The target was an HK97 gp10 family phage protein from Candidatus Woesearchaeota.

Target sequence: MVKITVISPDLARLGKKMSDLKDDGFKKEVHESIRKVLPVIHRDAYENCPKDTGILSASLNVGFEDETTGYIADGVFYGVFQEEGTRFIEPKHFMRNAVNKNFPRVENEVTASIKKKFNQ

Starting minibinder sequence: MKKILKKLKEKKKDFEERKKEYLEHAKNPDEPYKDPETGKVYNMTPEVAEIFIRNVKLPIKILDELIEIAEKKIAKQ

This is the structural model for those sequences.
Amino acid sequence: MVKITVISPDLARLGKKMSDLKDDGFKKEVHESIRKVLPVIHRDAYENCPKDTGILSASLNVGFEDETTGYIADGVFYGVFQEEGTRFIEPKHFMRNAVNKNFPRVENEVTASIKKKFNQ
Amino acid sequence: MKKILKKLKEKKKDFEERKKEYLEHAKNPDEPYKDPETGKVYNMTPEVAEIFIRNVKLPIKILDELIEIAEKKIAKQ
Repeated sequence: MVKITVISPDLARLGKKMSDLKDDGFKKEVHESIRKVLPVIHRDAYENCPKDTGILSASLNVGFEDETTGYIADGVFYGVFQEEGTRFIEPKHFMRNAVNKNFPRVENEVTASIKKKFNQ
Repeated sequence: MKKILKKLKEKKKDFEERKKEYLEHAKNPDEPYKDPETGKVYNMTPEVAEIFIRNVKLPIKILDELIEIAEKKIAKQ
């Protein structure tokens, strides 16, 4: 079982610290920005996931660990063998690559949302 | 606005210090990194460290842009 956080603690921390500044729900803006990108990350990971039985790919899920921390995870014990590889399995990194590929989209959404909220 | 500007600069300094922590920890990748605020422990392989450093740069960049906005608003008053 593998779980990869979509946003590092620092982006979640930014949302919290901005809310402390203006009392305007900046955590909500970070949350909505992540929420918009999670389905894209899920689809990318699903498309690149090994599908021998379909159980691993069907177990892929996205969600929130807390208000500002998104994740992608598998739901099976052997997912780590395909994601990270073994001595006998080439690593696939289908979850990590999906997060990394789509991180600029997260950056753009968070940046635009926070700037807009700050100017209101 | 001057109070907001001061707080923005303080928050930026906090993230810069965090970035420095990640850069220092990347020199010792075999040691687990413990986040001082959450207590979560990370295996900071060189790849994970690069992700953390990349990700902390985003709050810093955003805060720089907000500082610029705040400074422009002060100059127009």

All structures and outcomes here are computational predictions, and none has been tested experimentally.

The first design swapped two binder glutamates, Glu47Asn and Glu65Tyr, and was computed to be unfavorable. The glutamates had formed salt bridges with target Arg96 and Lys115, respectively. Their neutral replacements still touched those residues but could not pair with their charges, a plausible cost. The starting binder remained the parent.

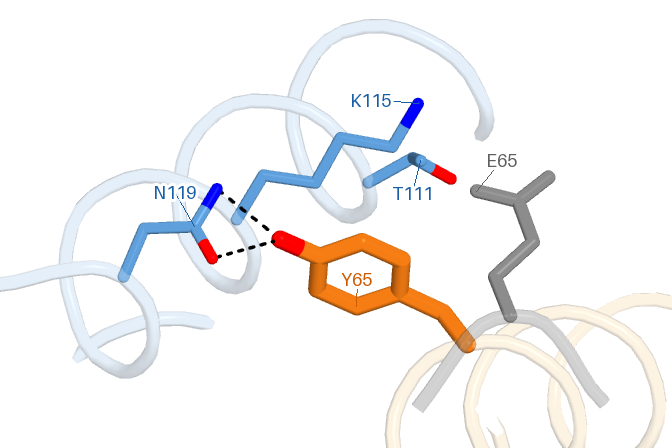
Glu65Tyr is shown near target Thr111, Lys115 and Asn119, with the old side chain gray, the new one orange and target residues blue. Dashes in these pictures mark polar contacts in a single prediction; only those that persist from model to model count as bonds in the text.

Pro59Val, in the binder's second helix, was computed to be strongly favorable. Valine met the same target residues as proline had: Asp10, Leu11 and Leu14. The gain may therefore lie in the backbone, since proline lacks the amide hydrogen that a regular helix needs. Nearby, binder Asn55 gained a hydrogen bond to the backbone of target Ser8. This design became the parent.

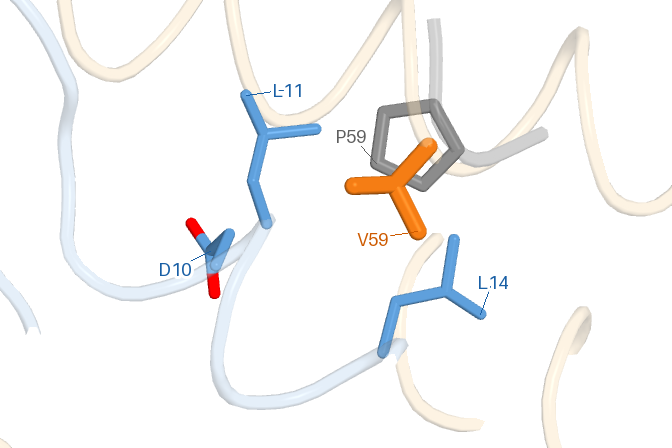
Pro59Val is shown with target Asp10, Leu11 and Leu14.

Phe15Leu with Ile69Val was computed to be strongly unfavorable. In the binder's first helix, Phe15 had spanned target Asp10, Arg13 and Leu14, whereas leucine reached only Asp10. In the second helix, Val69 kept target Phe118 but lost Lys115 and Asn119. Both swaps reduced the surface covered, and either could have been responsible.

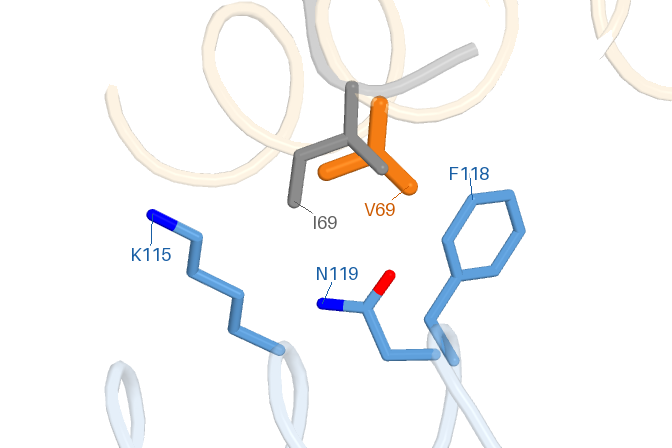
Ile69Val is shown with target Lys115, Phe118 and Asn119.

The next design combined Asn43Asp with Val59Pro and was computed to be unfavorable by a wide margin. Binder loop position 43 had no lasting target contact before or after. The restored proline lost touch with target Leu11, and binder Lys40 lost its salt bridges to target Glu65 and Asp66. Given the earlier result at position 59, proline was the likelier cause.

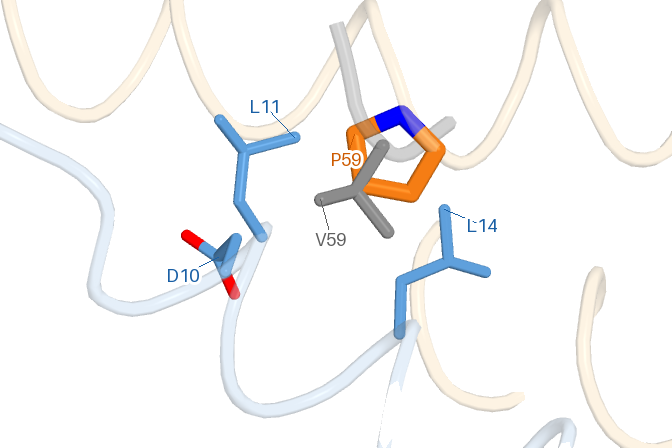
Val59Pro is shown with target Asp10, Leu11 and Leu14.

Leu8Val and Val56Arg together were computed to be unfavorable. Binder Leu8 had nestled among target Met18, Leu21 and Phe118, and the shorter valine retained only Phe118. Arg56 added a salt bridge to target Asp10 but brought positive charge close to target Arg13. Lost hydrophobic contact, repulsion or both may have outweighed the new pairing.

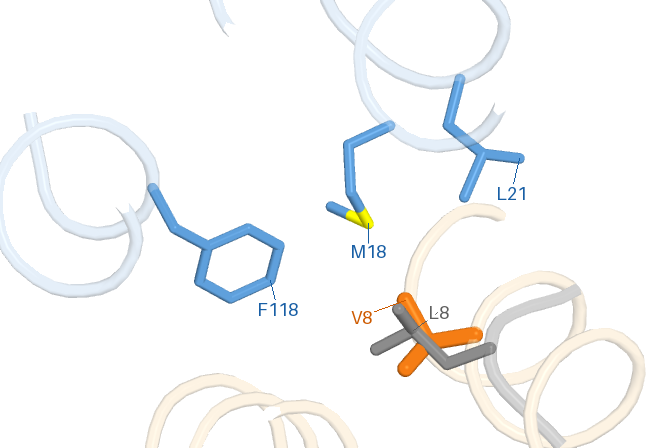
Leu8Val is shown with target Met18, Leu21 and Phe118.

On its own, Asp35Asn was computed to be unfavorable. From the binder's first strand, aspartate had formed a salt bridge with target Arg13, while asparagine only grazed target Pro9. The two side chains are nearly the same size, so the charge was probably what mattered.

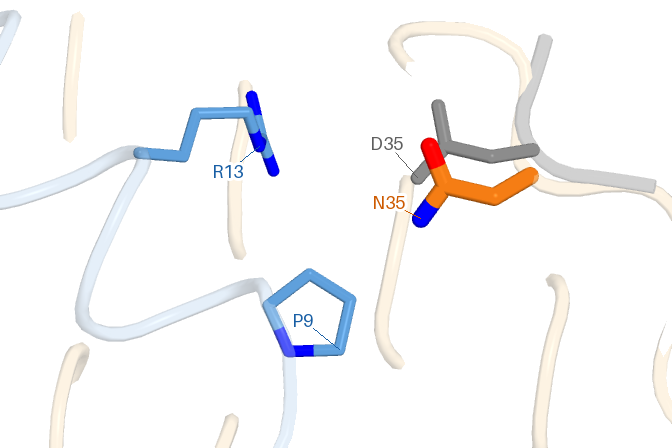
Asp35Asn is shown with target Pro9 and Arg13.

A single swap in a binder loop, Glu37Tyr, was computed to be unfavorable. Glutamate had paired with both Arg13 and Lys17 of the target. Tyrosine lay against Arg13 and hydrogen-bonded to it, but that seemed a poor substitute for a negative charge beside this basic patch.

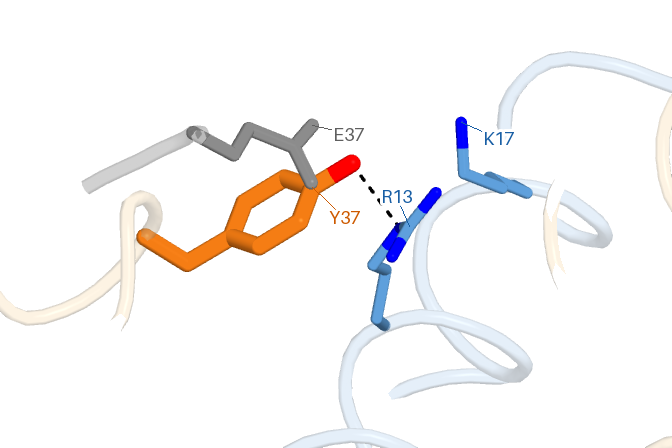
Glu37Tyr is shown with target Arg13 and Lys17, the old binder overlaid on the new pose.

Asn55Leu plus Ile69Met, both in the binder's second helix, was computed to be unfavorable. Leu55 added contact with target Ile7 and Leu11 but could not keep asparagine's hydrogen bond to the Ser8 backbone. Met69 stayed against target Lys115 and Phe118 while losing Asn119. Exposed backbone may need a polar partner, although the two swaps were not separated.

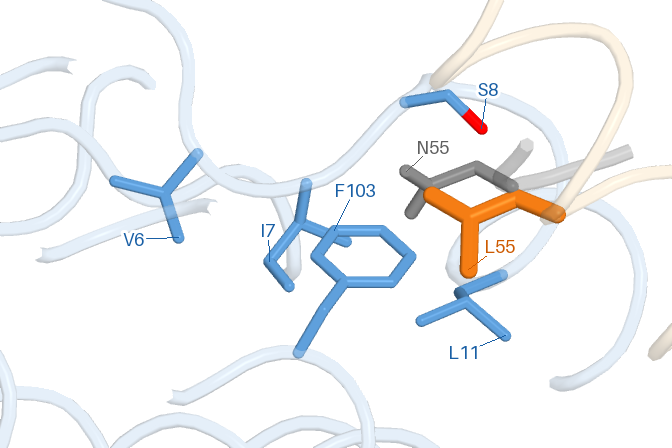
Asn55Leu is shown with target Val6, Ile7, Ser8, Leu11 and Phe103.

The pairing of Asp14Glu and Tyr42Trp was computed to be favorable. Binder Asp14 had no consistent contact in the parent, whereas the longer glutamate formed a salt bridge with target Lys17. On the binder's second strand, tryptophan kept tyrosine's contact with target Pro9 and extended to Thr69. Binder Asn55 also gained a hydrogen bond to the backbone of target Val6. Either swap could have helped, and both passed into the new parent.

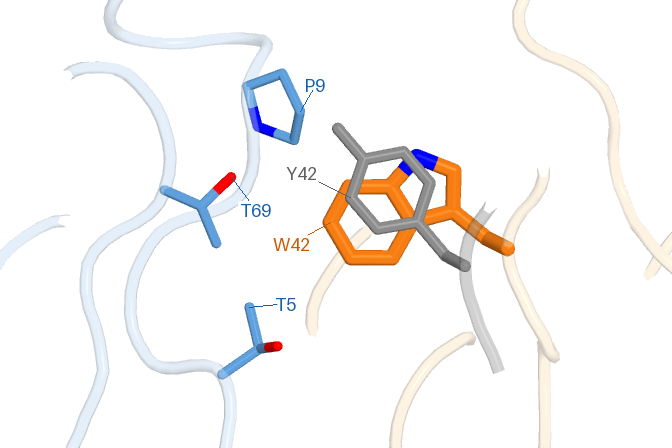
Tyr42Trp is shown with target Thr5, Pro9 and Thr69.

Val59Glu with Lys73Val was computed to be strongly unfavorable, and the complex could no longer be placed reliably. In the parent, Val59 had sat against target Asp10, Leu11 and Leu14, and Lys73 had hydrogen-bonded to target Asn119. No new contacts could be read, but a carboxylate between leucines and another acid would be expected to fit badly, and valine cannot make the lysine's hydrogen bond.

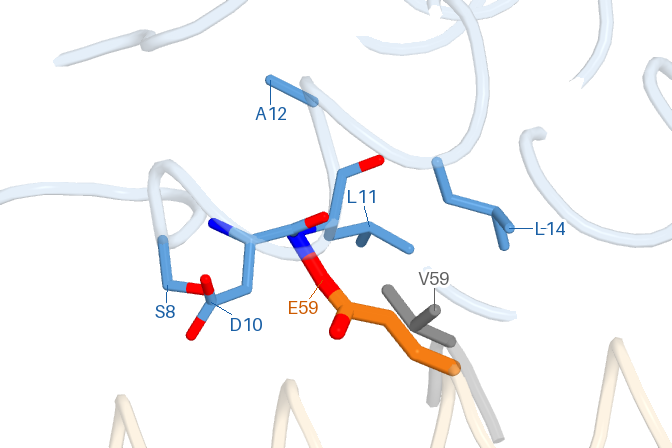
Val59Glu is shown with target Ser8, Asp10, Leu11, Ala12 and Leu14.

Two swaps in the binder's first helix, Leu8Phe and Phe15Ile, were computed to be highly unfavorable. Phe8 kept target Met18 and Phe118 but lost Leu21. Ile15 merely brushed target Asp10, where the ring had also covered Arg13, Leu14 and Lys17. This echoed Phe15Leu, suggesting that aliphatic side chains could not cover that stretch, though position 8 may have contributed.

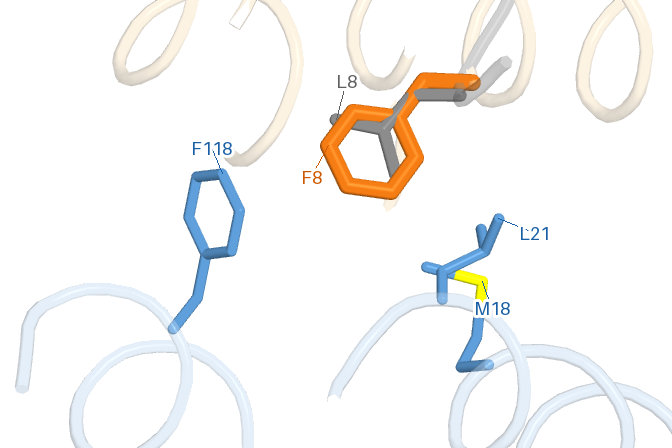
Leu8Phe is shown with target Met18, Leu21 and Phe118.

Asp35Ala combined with Ala70Ile was computed to be strongly unfavorable. Alanine removed the salt bridge to target Arg13, as asparagine had. Binder Ala70 had only skimmed target Phe118, and isoleucine found no stable contact, while binder Ile4 and Leu8 both lost Phe118. The added bulk may have disturbed the binder's helices and compounded the loss of charge.

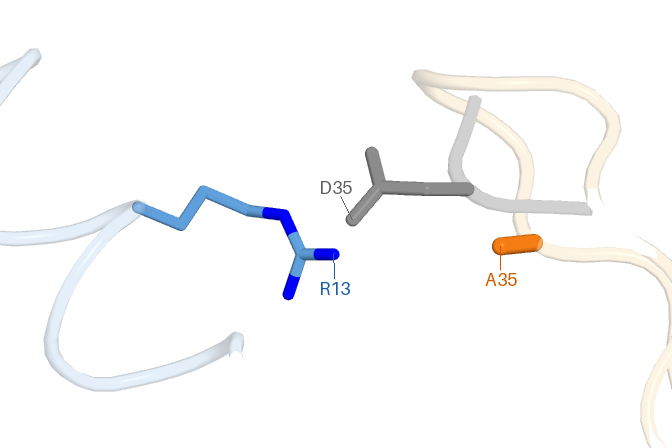
Asp35Ala is shown with target Arg13.

Glu47Ala with Leu63Tyr was computed to be roughly neutral. Binder Glu47 had no persistent contact in this parent, and neither did alanine. Tyr63 kept target Leu14 and added Met18, but binder Phe15 lost Leu14 and Asn55 lost Val6 and Ile7 of the target. Gains and losses may have cancelled, and the parent was kept.

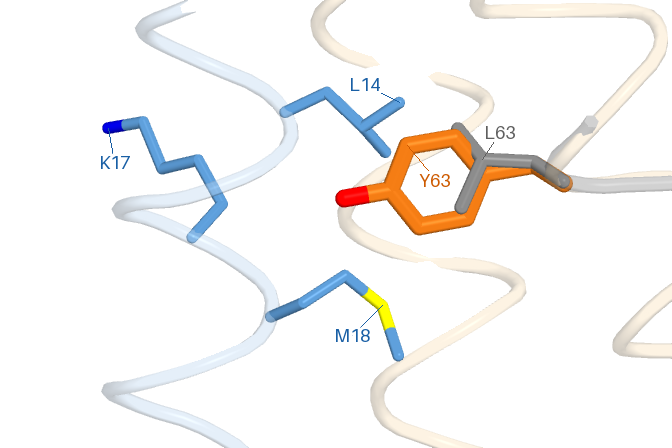
Leu63Tyr is shown with target Leu14, Lys17 and Met18.

Lys11Phe together with Ile51Thr was computed to be favorable. Binder Lys11 had held its positive charge near target Lys17. Phenylalanine removed that pairing of like charges and lay across Lys17, Met18 and Leu21. In the second helix, Ile51 had simply touched target Thr5, whereas threonine hydrogen-bonded to its backbone and also reached Val6. Both swaps suited their surroundings, so neither could take sole credit, and this design became the parent.

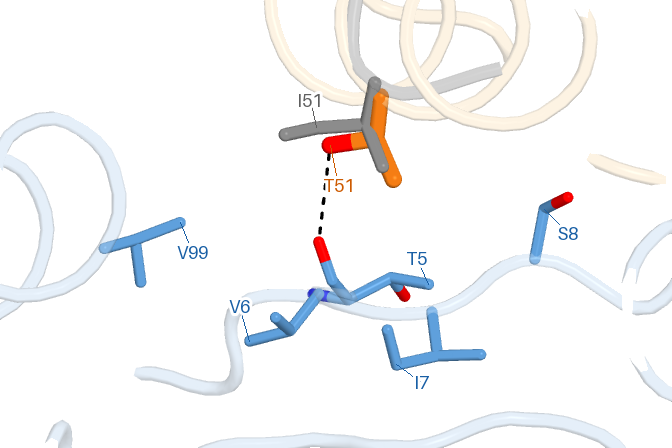
Ile51Thr is shown with target Thr5, Val6, Ile7, Ser8 and Val99.

A design carrying Phe15Leu and Leu66Gly was computed to be strongly unfavorable. Leu15 again reached only target Asp10. Binder Leu66 had filled the space among target Met18, Ile114, Lys115 and Phe118, and glycine left just a faint contact with Phe118. Glycine probably both opened a cavity and weakened the helix, on top of any cost at position 15.

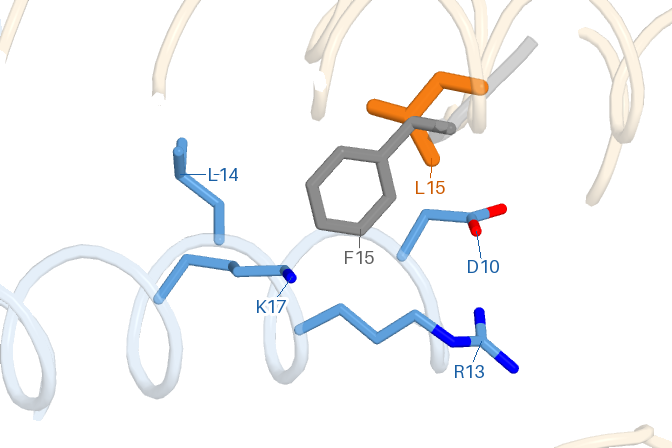
Phe15Leu is shown with target Asp10, Arg13, Leu14 and Lys17.

Phe52Leu alone was computed to be unfavorable to a large degree. The ring, in the binder's second helix, had rested on target Ser8 and Pro9, while leucine only glanced off Ser8 and Asp10. Neighboring Thr51 lost its hydrogen bond to target Thr5 and its contact with Val6, suggesting that the ring helped seat this part of the helix. The swap was dropped.

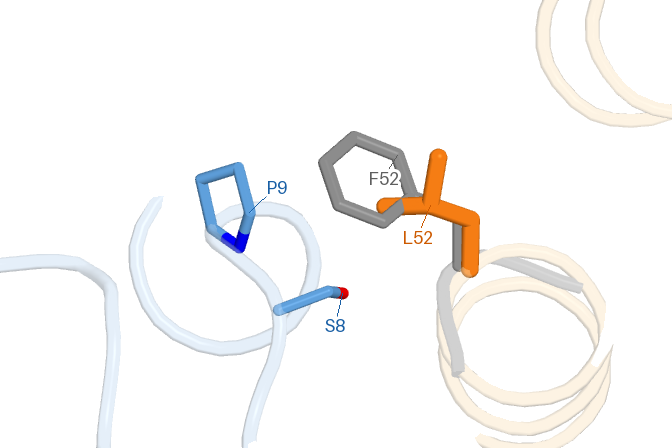
Phe52Leu is shown with target Ser8 and Pro9.

The best design overall carried Lys11Phe, Asp14Glu, Tyr42Trp, Ile51Thr and Pro59Val. It was computed to be far more favorable than the starting binder, and its interface was predicted with confidence.

Final sequence: MKKILKKLKEFKKEFEERKKEYLEHAKNPDEPYKDPETGKVWNMTPEVAETFIRNVKLVIKILDELIEIAEKKIAKQ

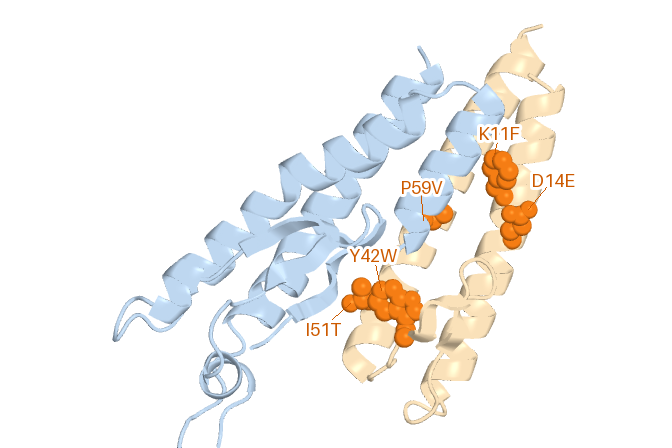
The whole final complex is shown with the target pale blue, the binder pale orange and the side chains that differ from the start as orange spheres.

For this target, the predictions favor hydrophobic coverage of Leu11, Leu14, Met18, Leu21, Ile114 and Phe118. The binder supplied it with Leu8, Phe11, Val59, Leu66 and Ile69, supported by the untested Ile4, Leu58 and Ile62. They also favor aromatic rings at binder position 15, across the target helix from Asp10 to Lys17, and at positions 42 and 52, beside target Pro9. The target's basic residues are best met by acids: binder Asp35 and Glu37 for Arg13, Glu14 for Lys17 and Glu65 for Lys115. Along the target backbone from Thr5 to Ser8, the preference is for small polar side chains such as binder Thr51 and Asn55.

The predictions argue against proline or an acid at binder position 59, smaller side chains at 8, 15, 52, 66 and 69, neutral residues at 35 and 37, and added positive charge near target Arg13 and Lys17. The firmest evidence concerns binder positions 35, 37, 52 and 59, where swaps were tested alone. The other preferences rest on paired swaps and are less certain.